# Design review: an antibody Fv against a Pseudomonadota cupin domain protein

Target, possibly one domain of the full protein: MPFIDLDEVCEEFVTPKHSTAFGRLVTGEQVELGVLRYKKGEGAEPHQHPHEQIFLVLSGVVRATLGGEVRDLHKGQVMHVPPNLLHGIRILEDAEVISAKGIVDGVGHRI

Starting Fv: VH: EVQLVQSGAEVKKPGASVKVSCKASGYTFLLYAIYWVRQAPGQGLEWIGEIDPLNGDTNFNEKFKSRATLTVDTSTSTAYLELSSLRSEDTAVYYCARDFLLYYWGQGTLVTVSS VL: DIQMTQSPSSLSASVGDRVTITCKASQNINYYLAWFQQKPGKAPKGLIRSASILLSGVPSRFSGSGSGTDFTLTISSLQPEDFATYYCQQYYDDPLTFGQGTKVEIK

A model of the two together, with the target as the first chain:
Amino acid sequence: MPFIDLDEVCEEFVTPKHSTAFGRLVTGEQVELGVLRYKKGEGAEPHQHPHEQIFLVLSGVVRATLGGEVRDLHKGQVMHVPPNLLHGIRILEDAEVISAKGIVDGVGHRI
Amino acid sequence: EVQLVQSGAEVKKPGASVKVSCKASGYTFLLYAIYWVRQAPGQGLEWIGEIDPLNGDTNFNEKFKSRATLTVDTSTSTAYLELSSLRSEDTAVYYCARDFLLYYWGQGTLVTVSS
Amino acid sequence: DIQMTQSPSSLSASVGDRVTITCKASQNINYYLAWFQQKPGKAPKGLIRSASILLSGVPSRFSGSGSGTDFTLTISSLQPEDFATYYCQQYYDDPLTFGQGTKVEIK
């Protein structure tokens, strides 16, 4: 369906192997958009994947590791994760984020 | 391998202070909070507080806030719990653990408070 | 503070039994609940996070369910190494709080 209302999309744990992210996914053919939420203290263990990912903070505070660098991301700030680069996050204040992730072999966030 | 190694058992008198160390290895120390939890003999688990090693920010269970101090030494990847004005009911095993997922716990430190 | 109440406080079971432990929160905690296993003289070991997500290395006989205020840990076929005390813990709001524990003993 080309027009999607997120209120009609079920929430799920999107990457339970590596991450506590919970939210709604819109899966296209080449990209996947996630609207995800995290509680303070949640996050994603450092990991890597072939998927390019762009991670935008809508609210809260997210501590990001990208390669060897650590930054605290606030509303409106973005982390660009190139393919295969080690990255992780820890939530410092309850957060809502948008995650855009490439699809590789038919899989986006659900790795 | 992620490891949290705690200092040895302590025996203290009422009114004294104790300082328990928790040395972390096998991960990026600054990325994850250190949690402190205690367990009195035959009792359940009680959260004391947490410290963010990057900026030193702390958050405490109100029960302990006036007597507990949490610190880190980032150069040695070590966290510390100091508990002052000890009472006999503070006799417990004290644990450090890494962050909310709590996959990784220290081995525990027995603190005994008796005259 | 959010109080966590476990039932039962203890139970006796045989190897192969299905064991169910419940945990009730004093207010809605959504899915922000973890389960831990603790053996005598050992640190707690995480089993489940987010009410239902098994942690890495945890056997598939463990499962968690529930949301809101009522949560369940299930061991589908009890093994000798599963005799331990089990704790639930909420992480919805500070202070973090634990249930009082459920001791699972050999019958």
């Amino acid at each position: 369906m080309p027009f999607i209302d997120l209120d009609e999309v079920c929430e799920e744990f999107v990457t339970p192997k590596h991450s506590t992210a919970f939210g709604r996914l819109v899966t296209g053919e080449q990209v996947e958009l996630g609207v995800l939420r995290y509680k303070k203290g949640e996050g994603a263990e450092p990991h890597q994947h072939p998927h390019e990912q762009i991670f935008l903070v809508l609210s809260g505070v997210v501590r990001a590791t990208l390669g060897g660098e650590v930054r605290d991301l606030h509303k409106g700030q973005v982390m660009h994760v190139p393919p295969n680069l080690l990255h992780g996050i820890r939530i410092l204040e309850d957060a809502e984020v948008i995650s855009a992730k490439g699809i590789v072999d038919g899989v986006g966030h659900r790795i | 391998e992620v490891q949290l190694v705690q200092s040895g058992a302590e025996v203290k008198k009422p009114g004294a202070s104790v300082k328990v160390s928790c040395k972390a290895s096998g991960y990026t120390f600054l990325l994850y909070a250190i949690y402190w939890v205690r367990q009195a003999p035959g009792q359940g688990l009680e959260w004391i507080g947490e410290i963010d090693p990057l900026n030193g920010d702390t958050n405490f269970n109100e029960k302990f806030k006036s007597r507990a101090t949490l610190t880190v030494d980032t150069s040695t990847s070590t966290a510390y719990l100091e508990l002052s004005s000890l009472r006999s009911e503070d006799t417990a095993v004290y644990y450090c653990a890494r962050d909310f997922l709590l996959y990784y716990w220290g081995q525990g430190t027995l603190v005994t408070v008796s005259s | 503070d959010i109080q966590m109440t476990q039932s039962p406080s203890s139970l006796s079971a045989s190897v192969g039994d299905r064991v169910t432990i419940t945990c009730k929160a004093s207010q809605n905690i959504n899915y922000y609940l973890a389960w831990f296993q603790q053996k005598p003289g050992k640190a707690p070991k995480g089993l489940i996070r987010s009410a239902s997500i098994l942690l890495s290395g945890v056997p598939s006989r463990f499962s968690g369910s529930g949301s809101g205020t009522d949560f369940t840990l299930t061991i589908s076929s009890l093994q000798p190494e599963d005799f331990a005390t089990y704790y639930c813990q909420q992480y919805y709001d500070d202070p973090l709080t634990f249930g009082q524990g459920t001791k699972v003993e050999i019958k």

The site on this cupin domain protein spans strands and loops and is rich in charge. In the starting design, the heavy chain meets target Arg63, Arg90 and Glu45, while the light chain covers target Phe13, Phe22, Lys39 and Glu42. Numbering is sequential along each chain, not by an antibody scheme. All structures and outcomes here are computed, and none rests on a binding measurement.

## Heavy-chain p.Leu30Asp

Heavy-chain Leu30, in CDR-H1, only grazes target Arg63. Should it become aspartate, recognition is predicted to improve, and this mutant becomes the current lead.

The aspartate also just grazes Arg63. Heavy-chain Leu31 gains packing on target Val70, while some bonds to target Arg90 disappear. An acid may suit this basic neighbourhood, but the contacts offer no clear explanation.

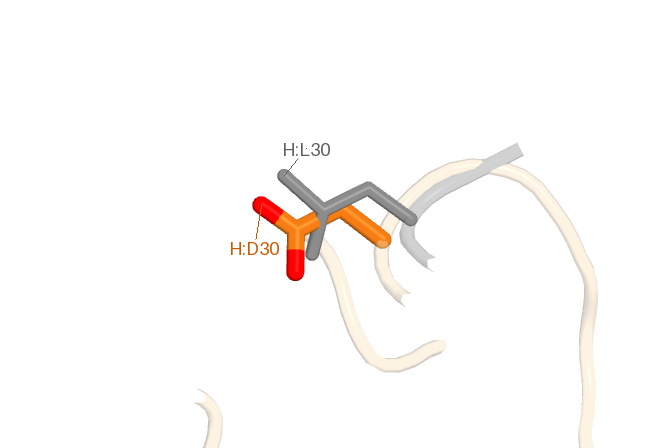
Heavy-chain p.Leu30Asp, with the old side chain gray and the new one orange; target residues, blue in close-ups, are too distant to be drawn here. The close-ups each come from a single predicted structure, whose polar contacts are dashed; the discussion ignores those that don't recur across predictions.

## Light-chain p.Tyr31His

Light-chain Tyr31, in CDR-L1, rests against target Phe13 and Phe22. Modelling suggests that with histidine the Fv gains affinity, and the mutation is carried forward.

Histidine keeps both partners. The smaller ring may fit this aromatic patch more comfortably, though the unchanged contacts leave the cause open.

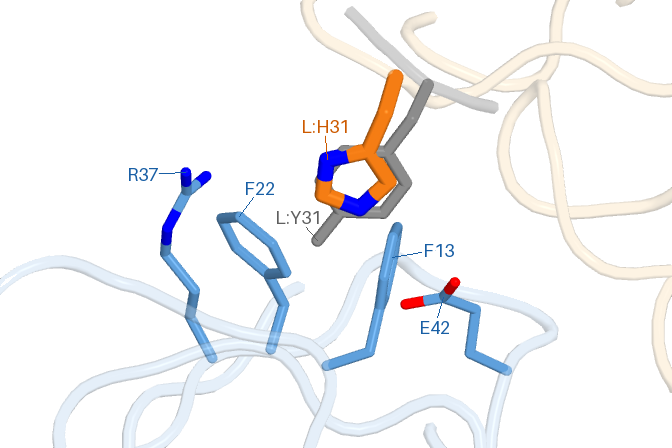
Light-chain p.Tyr31His with target Phe13, Phe22, Arg37 and Glu42.

## Heavy-chain p.Asp99Arg/p.Phe100Asp/p.Leu101Asp

In the current lead's CDR-H3, Asp99 forms a salt bridge with target Arg90, Phe100 lies along target Glu42 to Glu45 and Arg90, and Leu101 brushes target Gly41 and Glu42. Here is what the triple mutation does: it raises predicted affinity greatly, giving a new lead.

Heavy-chain Asp101 takes over the Arg90 bridge and hydrogen-bonds to target Thr20. Heavy-chain Arg99 lies against target Lys40 despite their like charges, and Asp100 beside it makes little contact. Better polar pairing is a plausible cause, but this mutant cannot apportion credit.

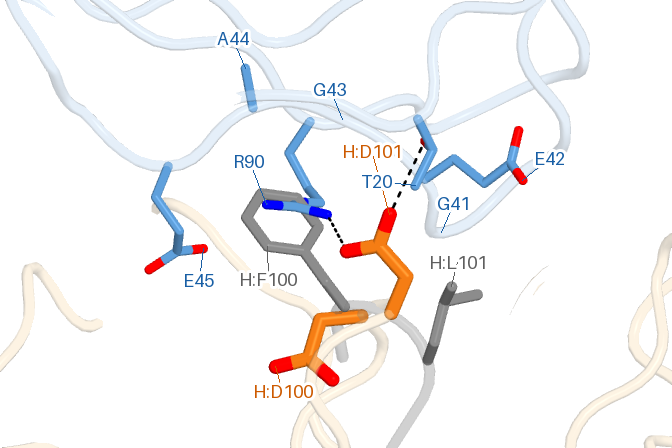
Heavy-chain p.Phe100Asp/p.Leu101Asp with target Thr20, Gly41 to Glu45, and Arg90.

## Heavy-chain p.Leu31Ile/p.Asp100Leu and light-chain p.Tyr92Arg

Heavy-chain Leu31 covers target Arg63, Thr65 and Val70, heavy-chain Asp100 skims target Gly41 and Arg90, and the light-chain Tyr92 backbone bonds to target Lys39. Should all three change, recognition is expected to deteriorate sharply, so the lead stands.

Heavy-chain Leu100 gains packing, but heavy-chain Tyr32 loses its hydrogen bond to target Glu45, and heavy-chain Asp101 now sits near that acid. Light-chain Arg92 puts positive charge against Lys39. Poorer polar matching may outweigh the added packing.

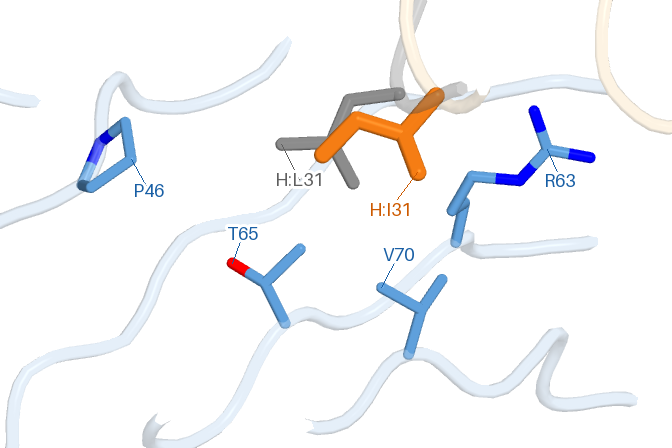
Heavy-chain p.Leu31Ile with target Pro46, Arg63, Thr65 and Val70.

## Heavy-chain p.Arg99Lys

Heavy-chain Arg99 leans on target Lys40. Modelling suggests that with lysine the Fv loses much affinity, and the mutation is dropped.

Lysine touches target Lys40 and Gly41, but heavy-chain Asp101 loses its hydrogen bond to target Thr20. Since charge is conserved, arginine's shape may be what supports the loop.

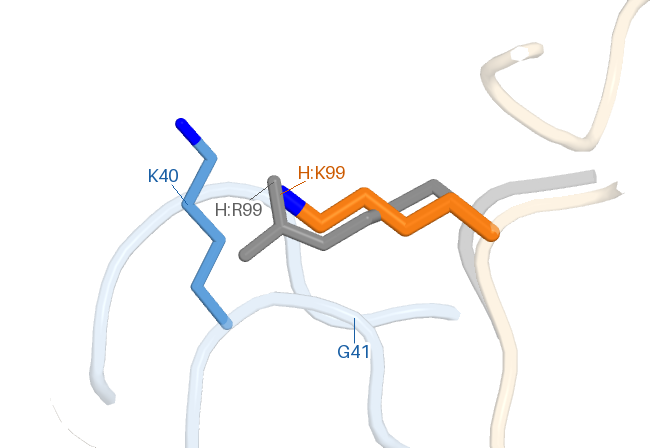
Heavy-chain p.Arg99Lys with target Lys40 and Gly41.

## Heavy-chain p.Leu102Tyr and light-chain p.Tyr32Leu

Heavy-chain Leu102 contacts target Glu45; light-chain Tyr32 hydrogen-bonds to target Arg37 and lies over target Lys39 and Glu42. The pair's effect is a steep fall in predicted affinity, and neither is kept.

No reliable binding arrangement emerges, so the loss cannot be traced to particular contacts or to either mutation.

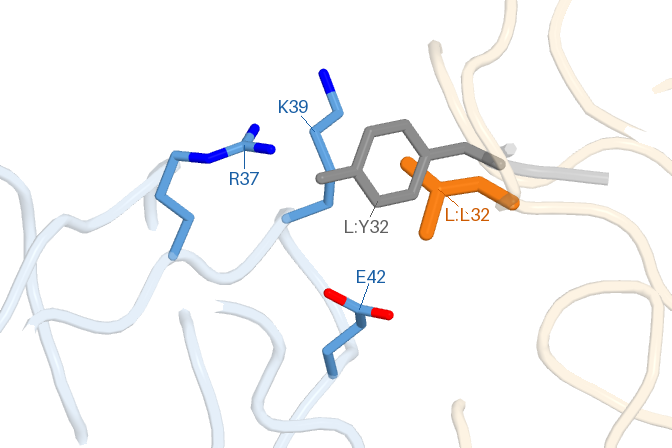
Light-chain p.Tyr32Leu with target Arg37, Lys39 and Glu42.

## Heavy-chain p.Leu31Tyr/p.Asp101Gly

Heavy-chain Leu31 sits on target Arg63, Thr65 and Val70, while heavy-chain Asp101 links target Thr20 and Arg90. Should both be replaced, predicted recognition deteriorates markedly, leaving the lead unchanged.

The tyrosine hydrogen-bonds to the backbone of target Gly88 and Ile89, but the glycine holds no lasting contact. The new bonds apparently fail to compensate, although the two effects are not separated.

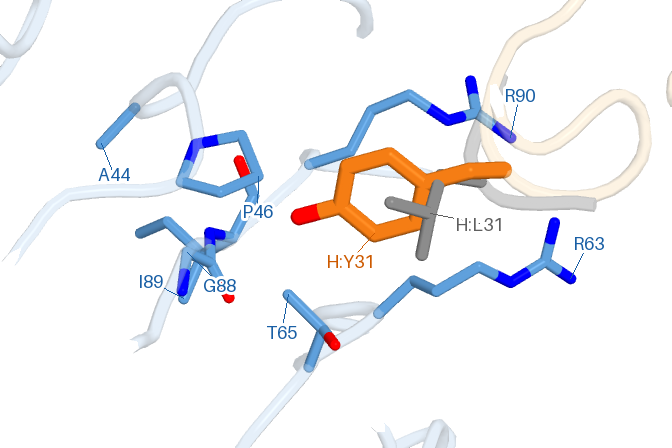
Heavy-chain p.Leu31Tyr with target residues including Arg63, Thr65, Gly88, Ile89 and Arg90.

## Heavy-chain p.Tyr32Arg/p.Arg99Gln

Heavy-chain Tyr32 hydrogen-bonds to target Glu45 and rests on target Arg90; heavy-chain Arg99 meets target Lys40. Modelling suggests that this mutant loses considerable affinity, and it is set aside.

Its placement on the target is uncertain. Repulsion between the new arginine and Arg90 is one possible cause, and an altered CDR-H3 shape another.

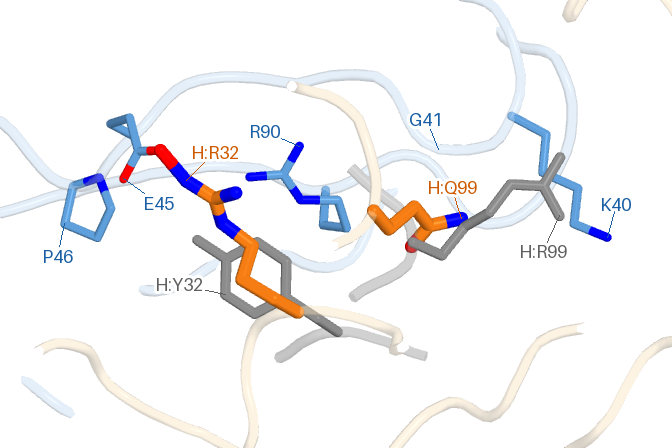
Heavy-chain p.Tyr32Arg/p.Arg99Gln with target Lys40, Gly41, Glu45, Pro46 and Arg90.

## Heavy-chain p.Arg99Asp and light-chain p.Asp94Ala

Both original residues meet target Lys40, heavy-chain Arg99 by packing and light-chain Asp94 through a salt bridge. Here is what replacing them does: it lowers computed affinity greatly, so both stay.

The complex cannot be modelled with confidence. An acid on CDR-H3 seems no simple substitute for the one removed from CDR-L3.

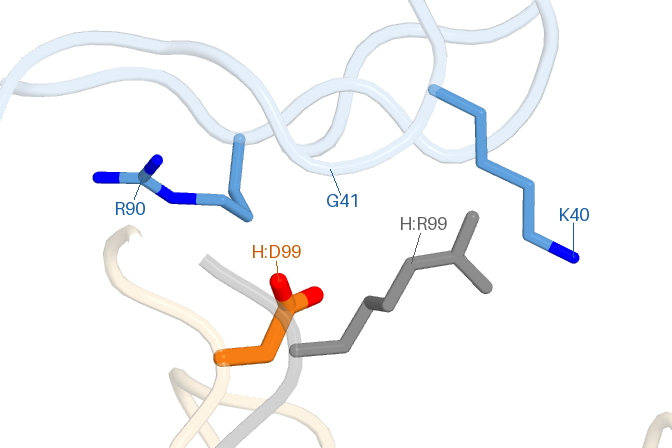
Heavy-chain p.Arg99Asp, laid onto the earlier design's pose, with target Lys40, Gly41 and Arg90.

## Heavy-chain p.Asp30Asn/p.Arg98Met/p.Asp100Val

On the heavy chain, the Asp30 backbone bonds to target Arg63, Arg98 pairs with target Glu45, and Asp100 hardly reaches the target. Should these mutations be made, recognition is predicted to deteriorate severely, and none is adopted.

There is no dependable structure to inspect. Methionine cannot keep the Glu45 salt bridge, a plausible but unisolated cause.

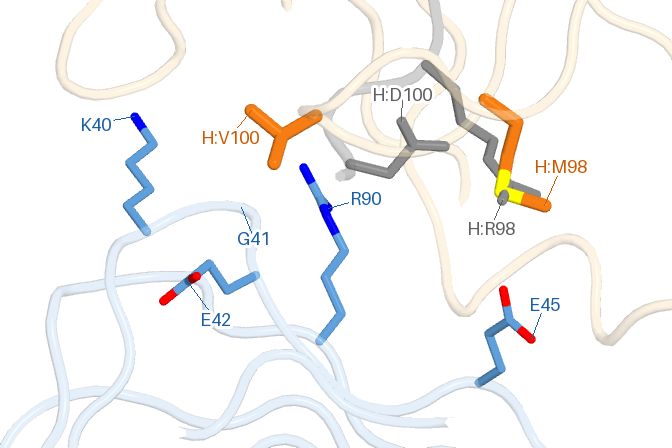
Heavy-chain p.Arg98Met/p.Asp100Val with target Lys40, Gly41, Glu42, Glu45 and Arg90.

## Light-chain p.Tyr32Asp

Light-chain Tyr32 spans target Arg37, Lys39 and Glu42. Modelling suggests that with aspartate the Fv loses a great deal of affinity, so tyrosine remains.

Aspartate gains a salt bridge to Lys39 but gives up the Arg37 hydrogen bond and lies close to Glu42. On this mixed-charge patch, repulsion and the missing ring probably cost more than the bridge returns.

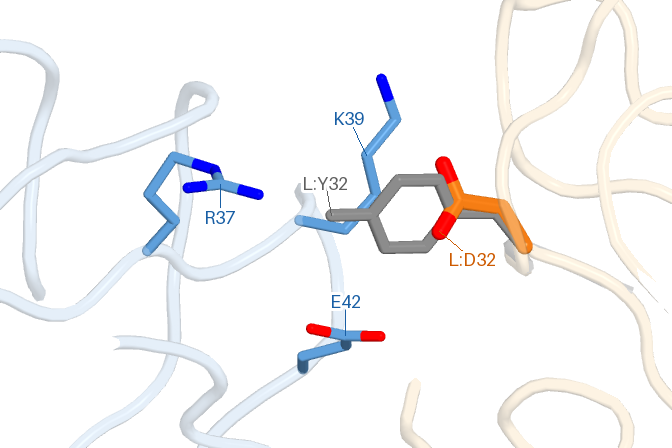
Light-chain p.Tyr32Asp with target Arg37, Lys39 and Glu42.

## Heavy-chain p.Asp52Thr

Heavy-chain Asp52, in CDR-H2, forms a salt bridge with target Arg63. What threonine does here is lower predicted affinity sharply, and it is not retained.

It scarcely reaches Arg63, and heavy-chain Asp101 loses its hydrogen bond to target Thr20. The arginine appears to need a charged partner.

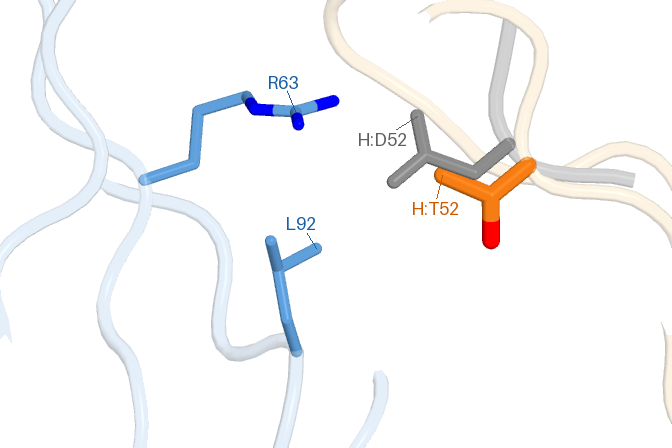
Heavy-chain p.Asp52Thr with target Arg63 and Leu92.

## Heavy-chain p.Glu50Asn

Heavy-chain Glu50, also in CDR-H2, pairs with target Lys40. Should it become asparagine, modelled recognition deteriorates substantially, and the current lead holds.

The shorter, neutral side chain finds no stable partner, and CDR-H1 loses packing on target Arg63 and Arg90. Both reach and charge probably matter.

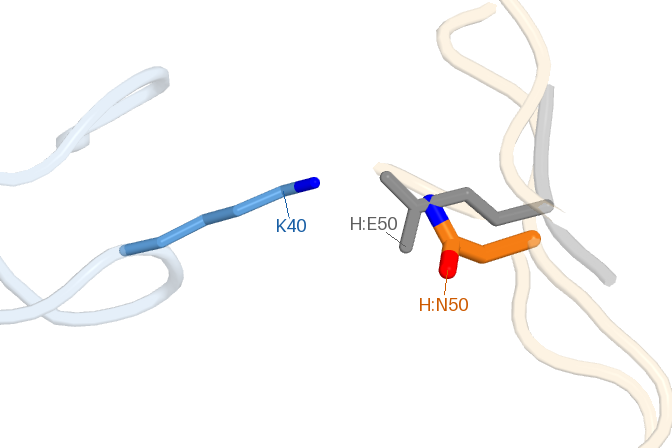
Heavy-chain p.Glu50Asn with target Lys40.

## Heavy-chain p.Asp101His and light-chain p.Tyr92Asp

Heavy-chain Asp101 bonds to target Thr20 and Arg90, while light-chain Tyr92, in CDR-L3, holds target Lys39 through its backbone. Modelling suggests that with both mutations the Fv gains affinity, and this mutant becomes the current lead.

Histidine nestles against target Thr20 and Gly43 and hydrogen-bonds to Arg90. Light-chain Asp92 keeps the backbone bond and adds a salt bridge to Lys39. Either change, or both, could account for the gain.

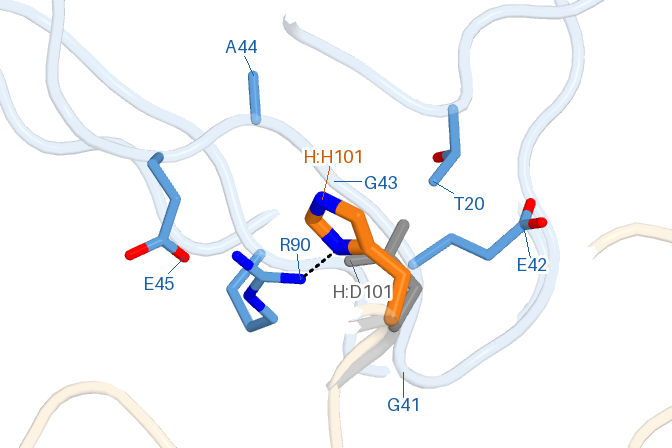
Heavy-chain p.Asp101His with target Thr20, Gly41 to Glu45, and Arg90.

## Light-chain p.Asp94Ser

Light-chain Asp94 forms a salt bridge with target Lys40. Here is what serine does: it lowers expected affinity greatly, so aspartate is kept.

Serine makes no persistent contact, and heavy-chain Tyr32 and Arg98 lose their bonds to target Glu45. The Lys40 bridge may therefore help seat the whole Fv.

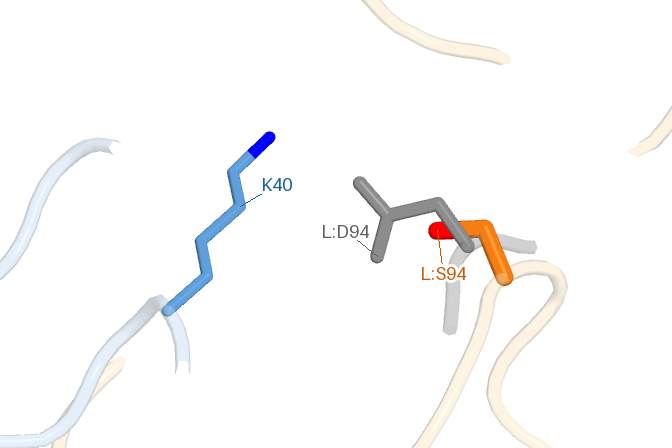
Light-chain p.Asp94Ser with target Lys40.

## Light-chain p.Tyr32Met

In the current lead, light-chain Tyr32 lies across target Lys39 and Glu42. Should methionine replace it, recognition is predicted to deteriorate strongly, and the mutant is discarded.

Methionine touches the same residues, though light-chain Tyr91 loses contact with Lys39. The contacts explain little, but a rigid ring may organize this patch better than a flexible chain.

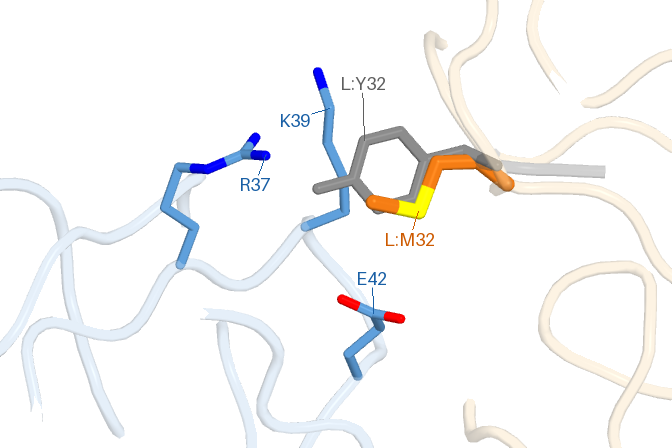
Light-chain p.Tyr32Met with target Arg37, Lys39 and Glu42.

## Heavy-chain p.His101Gly

Heavy-chain His101 engages target Thr20, Gly43 and Arg90. Modelling suggests that with glycine the Fv loses affinity, and histidine stays.

Glycine only brushes target Gly41 and Arg90. The lost packing and hydrogen bond are the likely cost, perhaps along with greater loop flexibility.

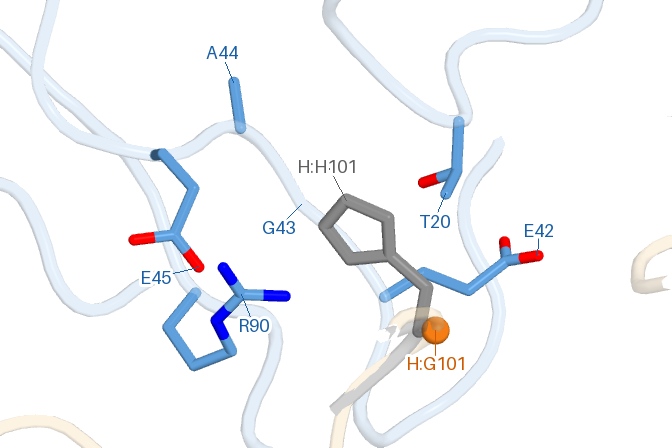
Heavy-chain p.His101Gly with target Thr20, Glu42 to Glu45, and Arg90.

## Heavy-chain p.Arg99Asp

Heavy-chain Arg99 still lies against the like-charged target Lys40. The effect of restoring the starting aspartate is a large drop in predicted affinity, so arginine remains.

Aspartate forms no bridge to Lys40. Heavy-chain Asp30, His101 and Leu102 also lose interactions with target Arg63, Arg90 and Glu45, respectively. As with lysine, the distant losses suggest a structural role for arginine.

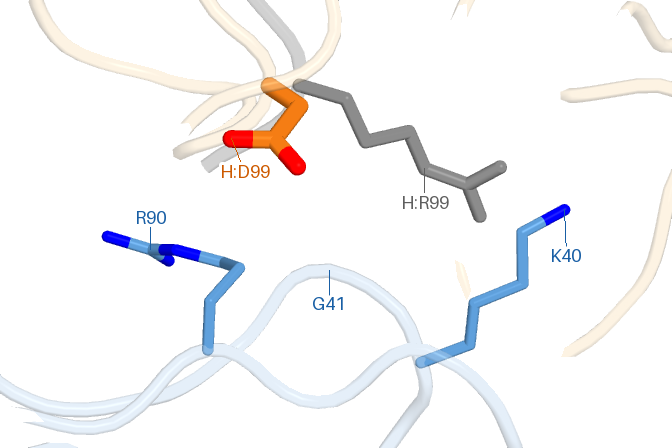
Heavy-chain p.Arg99Asp with target Lys40, Gly41 and Arg90.

## The final design and what the target favors

The best design carries heavy-chain p.Leu30Asp/p.Asp99Arg/p.Phe100Asp/p.Leu101His and light-chain p.Tyr31His/p.Tyr92Asp. It is predicted to bind far better than the starting Fv, with a confidently modelled interface.

Final Fv: VH: EVQLVQSGAEVKKPGASVKVSCKASGYTFDLYAIYWVRQAPGQGLEWIGEIDPLNGDTNFNEKFKSRATLTVDTSTSTAYLELSSLRSEDTAVYYCARRDHLYYWGQGTLVTVSS VL: DIQMTQSPSSLSASVGDRVTITCKASQNINHYLAWFQQKPGKAPKGLIRSASILLSGVPSRFSGSGSGTDFTLTISSLQPEDFATYYCQQYDDDPLTFGQGTKVEIK

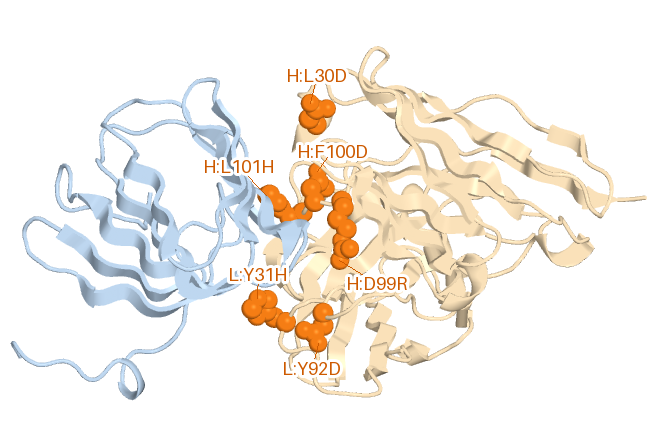
The final complex, with the target pale blue, the Fv pale orange, and side chains that differ from the start as orange spheres.

The predictions favor acids facing the target's basic residues: heavy-chain Glu50 and light-chain Asp94 at target Lys40, and heavy-chain Asp52 at target Arg63. Neutral replacements at each are very costly. Heavy-chain Asp30 also helps, without a salt bridge, while light-chain Asp92 at target Lys39 is supported only as part of a pair.

In CDR-H3, they favor arginine at 99 over lysine or aspartate, and a polar side chain such as histidine at 101 that reaches target Thr20 and Arg90. Heavy-chain Tyr32 and Arg98 hold target Glu45, though neither is tested alone. In CDR-L1, rings are preferred: histidine at 31 against target Phe13 and Phe22, and tyrosine at 32 across target Lys39 and Glu42.

They disfavor glycine at heavy-chain 101, the nonaromatic replacements tried at light-chain 32, and choosing a charge from a single neighbour. A new local contact can come with losses elsewhere, so each mutation is best judged across the whole interface.